Student: The target is a GntR family transcriptional regulator from Clostridia.

Target sequence: MFIKIDFTSDIPIYEQIKNQIIEAVARGELQNDDSLPSIRDLASEIGVNMHTVAKAYNELKDMGLIAINKKHGAYIAVSKSYDKEFLNEIIEEVTPIVAKAICKGMNKYELIRLIETIFDGFGGKKDE

Starting binder sequence: DSDDELERYLRELEVLWRRQDVFMRAARRLQKAGKKREAQAVWRLVQQTEEEMDRVTREYERSQ

Tutor: All structures and binding effects here are computed predictions, not measurements.

Student: What's the binding outcome of changing the binder's serine 2 to tyrosine, tyrosine 60 to phenylalanine and glutamate 61 to tyrosine?

Tutor: A predicted reduction. In the starting binder, Ser2 hydrogen-bonds to target Lys70, while Tyr60 and Glu61 rest against target Met50. The variant cannot be placed reliably on the target, so its contacts can't tell us which replacement hurts.

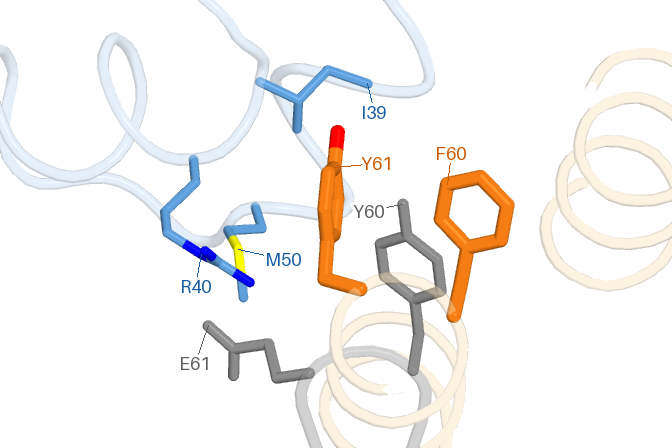
Binder glutamate 61 to tyrosine and tyrosine 60 to phenylalanine near target Ile39, Arg40 and Met50, with old side chains gray, new ones orange and target residues blue. Dashes in these pictures mark polar contacts in a single prediction; some don't hold up in repeat predictions, and the text doesn't count them.

Student: Should glutamate 50 to aspartate with methionine 53 to arginine be avoided?

Tutor: Yes, predicted binding drops sharply. Binder Glu50 originally hydrogen-bonds to target His51, and binder Met53 lies against it. No dependable bound arrangement emerges for the variant. Shortening the acid while swapping a hydrophobic neighbour for a charged one may spoil the histidine's surroundings.

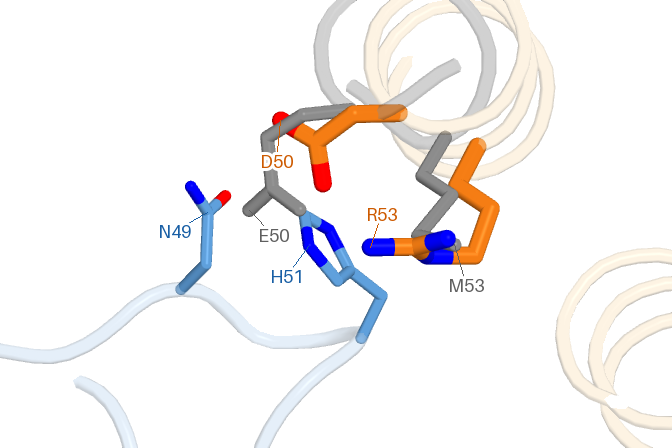
Binder methionine 53 to arginine and glutamate 50 to aspartate, beside target Asn49 and His51.

Student: What do leucine 6 to alanine, glutamate 50 to asparagine and aspartate 54 to glutamate do to the strength of the complex?

Tutor: They weaken it greatly in the prediction, leaving the binder's position uncertain. Binder Leu6 only grazes target Ile68 beforehand, but binder Glu50 and Asp54 both hydrogen-bond to target His51. Altering both partners at once is a plausible cause.

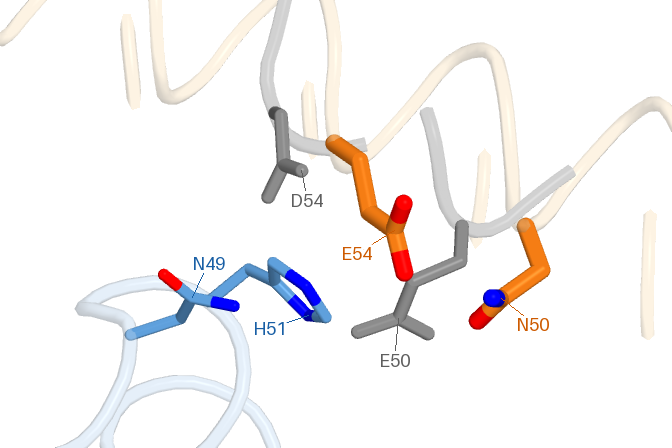
Binder aspartate 54 to glutamate and glutamate 50 to asparagine, with target Asn49 and His51.

Student: Would the binder bind better or worse after leucine 13 to phenylalanine, glutamate 50 to asparagine, aspartate 54 to tyrosine and glutamate 61 to phenylalanine?

Tutor: Worse, as modelled, with no trustworthy structure of the complex. Binder Leu13, Glu50 and Asp54 all meet target His51, and binder Glu61 meets target Met50. The added aromatic rings might crowd this patch.

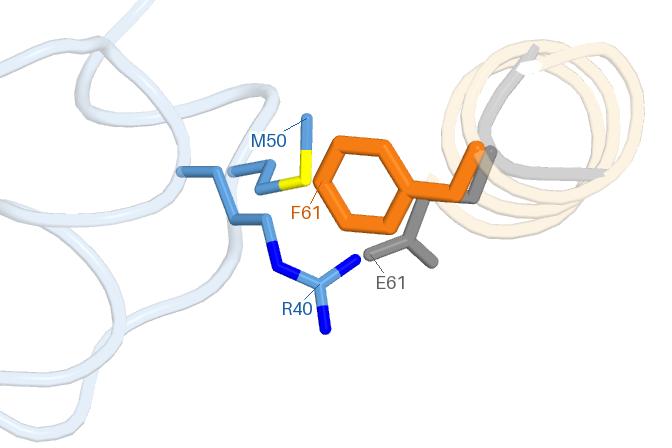
Binder glutamate 61 to phenylalanine near target Arg40 and Met50, with the variant overlaid on the earlier design's pose.

Student: Aspartate 3 to tyrosine plus tryptophan 17 to aspartate: keep or toss?

Tutor: Toss; predicted binding is far worse, and the starting binder remains the best design so far. Its Asp3 hydrogen-bonds to the backbone of target Lys70, and its Trp17 covers target Ala54, Lys55 and Asn58. A small, charged aspartate probably cannot replace that broad ring, though the variant yields no reliable contacts to confirm this.

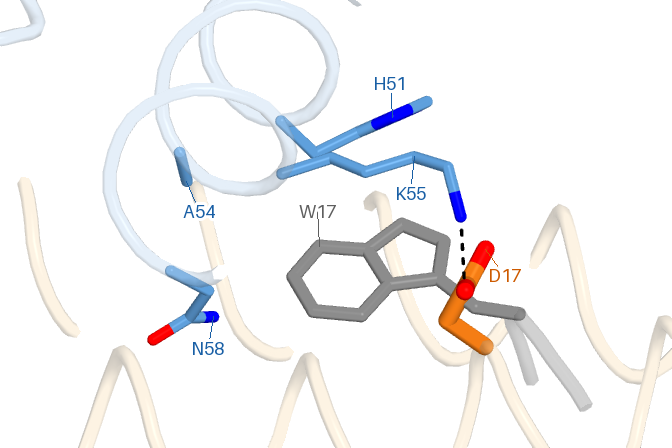
Binder tryptophan 17 to aspartate, facing target His51, Ala54, Lys55 and Asn58.

Student: In your view, does tyrosine 9 to tryptophan push affinity up or down?

Tutor: Up, by prediction, making this the best design so far. Binder Tyr9 only brushes target Met50, His51 and Ala54, whereas tryptophan settles against target Ile39, Met50 and Ala54. In this setting, the larger ring seems to reach that hydrophobic patch better.

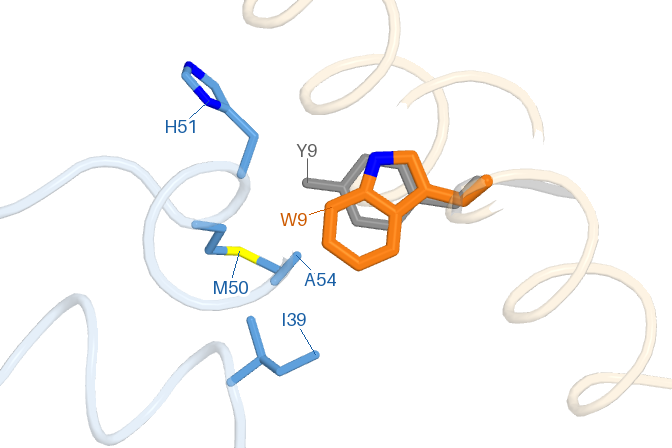
Binder tyrosine 9 to tryptophan, among target Ile39, Met50, His51 and Ala54.

Student: What's the outcome of adding glutamate 14 to lysine, tryptophan 17 to histidine and threonine 57 to aspartate?

Tutor: An improvement in computed binding, and all three carry forward. Binder Glu14 hydrogen-bonds to target Asn58 but sits near target Asp62, another negative charge. Lysine lies along that asparagine and forms a salt bridge with the aspartate.

Binder His17 gives up tryptophan's packing with target Ala54 and Asn58, keeps target Lys55, and both touches target His51 and hydrogen-bonds to its backbone. Binder Asp57 bonds to that backbone too and presses against target Met50 and His51, which threonine hardly reaches. Binder Leu10 also gains contact with target Asn58 and Ile68. Relieving repulsion and adding hydrogen bonds could both help, but no replacement is tested alone.

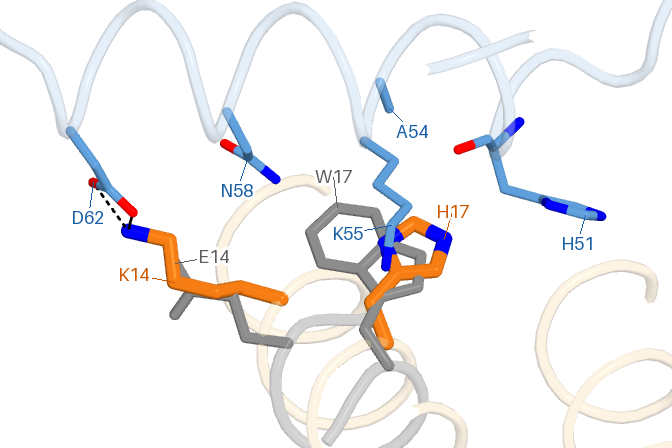
Binder tryptophan 17 to histidine and glutamate 14 to lysine, opposite target His51, Lys55, Asn58 and Asp62.

Student: Should I avoid combining aspartate 3 to glutamate, glutamate 50 to aspartate and aspartate 57 to serine?

Tutor: Yes, binding is expected to drop. Binder Asp50 still hydrogen-bonds to target His51, but binder Glu3 loses aspartate's hold on target Lys70. Binder Ser57 merely skims target His51, without the backbone bond or the packing against target Met50, and binder Asp54 loses a hydrogen bond to target Asn49. These losses probably add up.

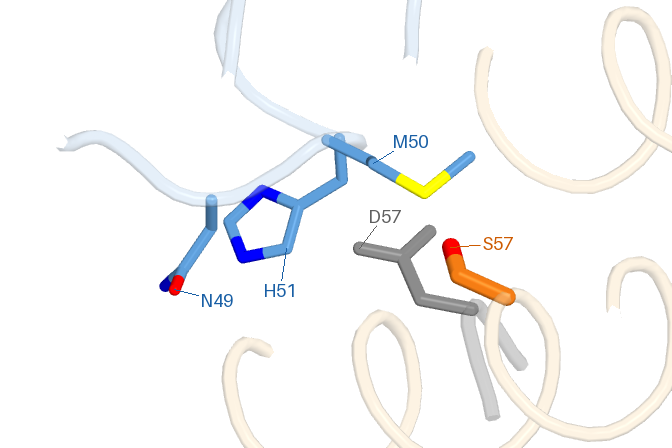
Binder aspartate 57 to serine, next to target Asn49, Met50 and His51.

Student: What happens to the strength of the complex with tryptophan 9 to lysine, lysine 14 to histidine and aspartate 54 to glutamine?

Tutor: It is predicted to fall steeply, and no clear binding mode remains. The replacements remove the ring against target Ile39 and Met50, the full positive charge facing target Asp62, and the acid bonding to target Asn49 and His51. Any of these could matter.

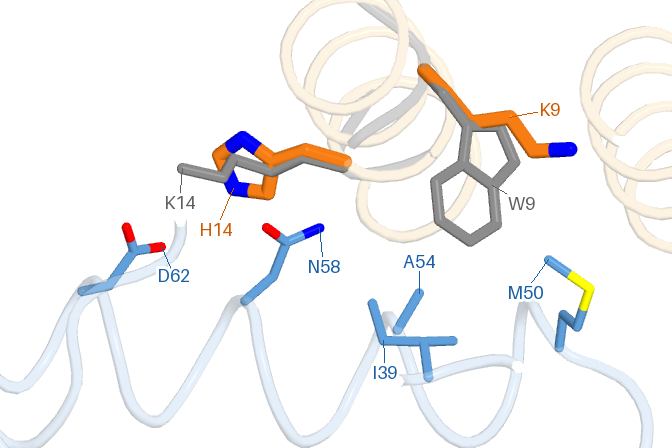
Binder lysine 14 to histidine and tryptophan 9 to lysine, overlaid on the earlier design's pose near target Ile39, Met50, Asn58 and Asp62.

Student: Is binding better or worse after serine 2 to phenylalanine, tryptophan 9 to arginine, leucine 10 to methionine and methionine 53 to glutamine?

Tutor: Much worse, according to the prediction. Binder Ser2 has little contact to lose, but binder Trp9, Leu10 and Met53 together cover target Ile39, Met50, His51, Asn58 and Ile68. Arginine and glutamine may be too polar for such packing, though the variant's placement is too uncertain to say.

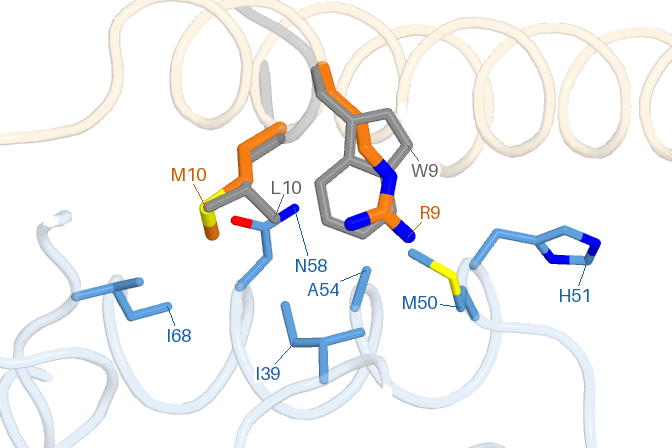
Binder leucine 10 to methionine and tryptophan 9 to arginine, superimposed on the earlier design's pose by target Ile39, Met50, Asn58 and Ile68.

Student: Histidine 17 to phenylalanine with glutamine 64 to lysine: keep or toss?

Tutor: Toss; modelled binding worsens. Binder Phe17 fits against target His51, Ala54 and Lys55, but its ring cannot make histidine's hydrogen bond to the target backbone. Binder Lys64 puts a positive charge against target Arg40, which glutamine scarcely contacts. Polar contacts elsewhere are both gained and lost, so the missing bond and the repulsion are only likely contributors.

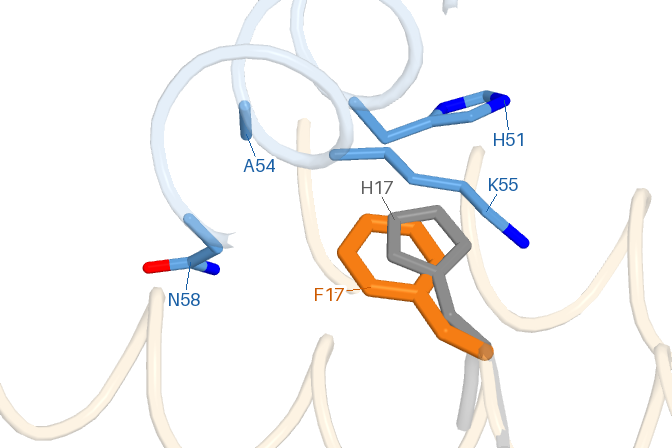
Binder histidine 17 to phenylalanine, with target His51, Ala54, Lys55 and Asn58.

Student: Do you expect glutamate 50 to serine and methionine 53 to tyrosine to move affinity up or down?

Tutor: Far down, as computed, without a credible bound structure. Both original binder residues contact target His51. Serine may be too short to keep glutamate's hydrogen bond, and a rigid tyrosine may fit less readily than flexible methionine.

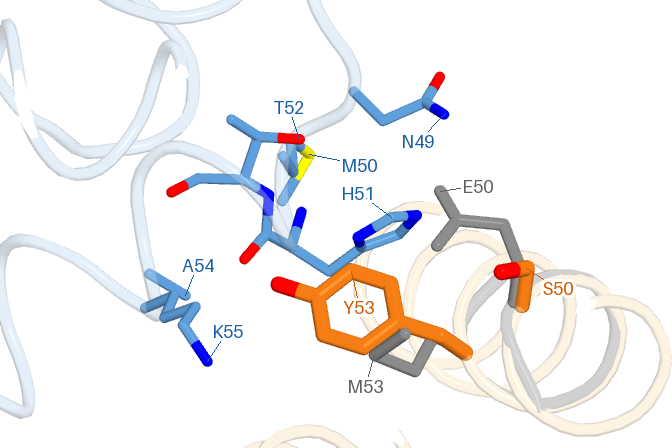
Binder methionine 53 to tyrosine and glutamate 50 to serine, overlaid on the earlier design's pose around target Asn49, Met50, His51 and Thr52.

Student: What's the binding outcome of lysine 14 to threonine alone?

Tutor: A large predicted reduction. Binder Thr14 hydrogen-bonds to target Asn58, where lysine packs, but the salt bridge to target Asp62 disappears. As this is the only replacement, it suggests that a short, neutral side chain is a poor substitute for that charge pair.

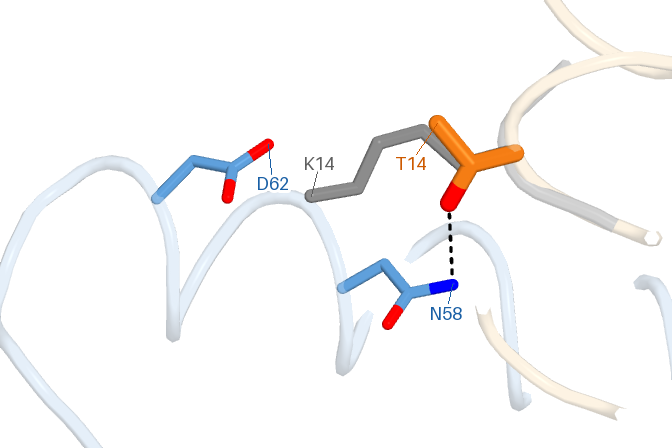
Binder lysine 14 to threonine, beside target Asn58 and Asp62.

Student: Should leucine 6 to methionine with leucine 10 to histidine be avoided?

Tutor: Yes, expected binding falls greatly, and the variant finds no convincing position. In the best design so far, Leu6 touches target Asn69, while Leu10 nestles against target Asn58 and Ile68 and bonds to that asparagine through its own backbone. A polar histidine may suit the isoleucine poorly, but the two replacements can't be separated.

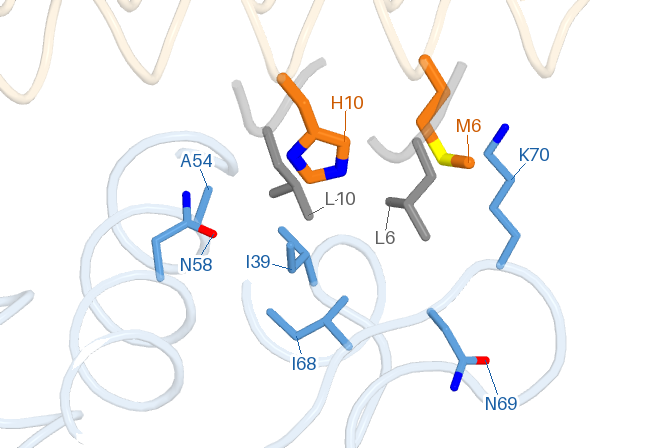
Binder leucine 10 to histidine and leucine 6 to methionine, near target Asn58, Ile68 and Asn69.

Student: What do tryptophan 9 to tyrosine and valine 22 to alanine do to the strength of the complex?

Tutor: They strengthen it in the prediction, and this becomes the best design so far. Binder Tyr9 keeps tryptophan's contact with target Ile39 and trades target Met50 for Ala54. Binder position 22 has no lasting target contact either way. Among other shifts, binder Glu7 reaches target Ile68, while binder Asp54 loses its bond to target Asn49.

The contacts don't clearly explain why tyrosine now does well after losing to tryptophan earlier. The surrounding interface has changed, and binder Ala22 might act indirectly.

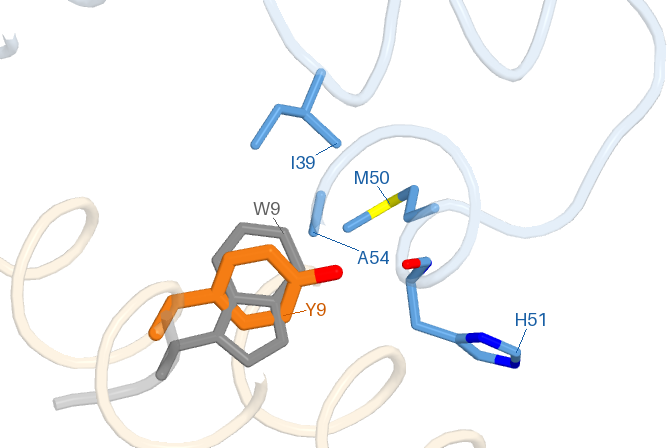
Binder tryptophan 9 to tyrosine, among target Ile39, Met50, His51 and Ala54.

Student: Would it bind better or worse after aspartate 3 to alanine, glutamate 7 to leucine, aspartate 54 to serine and glutamate 61 to valine?

Tutor: Better, by prediction, so all four stay. Binder Asp3 has no stable contact by this stage, whereas alanine tucks against target Asn69 and Lys70. Binder Leu7 gives target Ile68 a hydrophobic partner in place of an acid, and binder Val61 sits on target Met50, which glutamate only grazes. Binder Ser54 gives up a hydrogen bond to target His51, though binder Glu50 gains packing there. Better nonpolar contact may outweigh the losses.

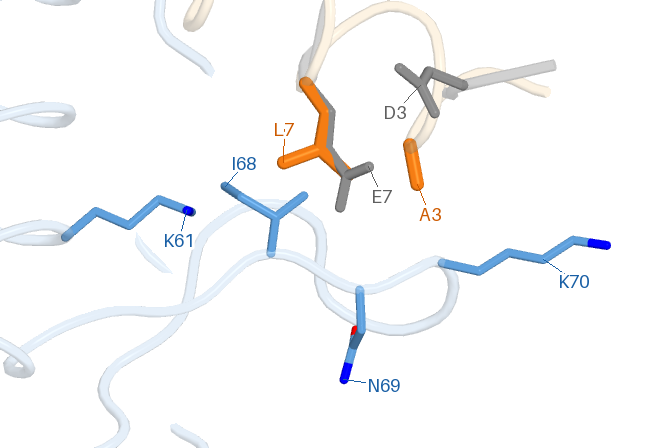
Binder aspartate 3 to alanine and glutamate 7 to leucine near target Lys61, Ile68, Asn69 and Lys70, with the old binder overlaid on the new pose.

Student: Which design is best overall?

Tutor: That last variant. Its predicted binding is far better than the starting binder's, and its interface is modelled with confidence.

Final binder sequence: DSADELLRYLRELKVLHRRQDAFMRAARRLQKAGKKREAQAVWRLVQQTEEEMSRVDREYVRSQ

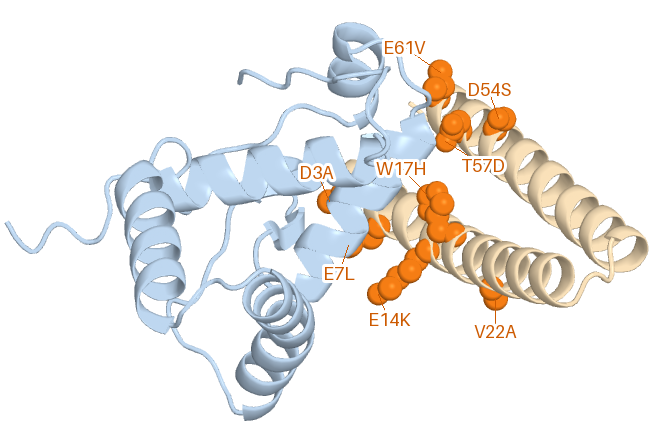
The whole final complex, with the target pale blue, the binder pale orange and side chains that differ from the start as orange spheres.

Student: What does this target want from a binder?

Tutor: The predictions favor enclosing target His51 with both binder helices: Leu13 and Met53 supply hydrophobic packing, while His17, Glu50 and Asp57 supply hydrogen bonds. They also favor complementary charges, especially binder Lys14 opposite target Asp62; binder Asp21 likewise pairs with target Lys55.

Around that centre, they favor nonpolar surfaces. Binder leucines 6, 7 and 10 cover target Ile68, and binder Tyr60 and Val61 cover target Met50. Binder position 9 suits an aromatic ring against target Ile39, with the preferred ring apparently depending on context.

They argue against losing the positive charge at binder position 14. Variants with a charge at binder position 9, histidine at 10, or replacements at 50 or 53 also fare poorly, though each carries other changes, so those warnings are less certain.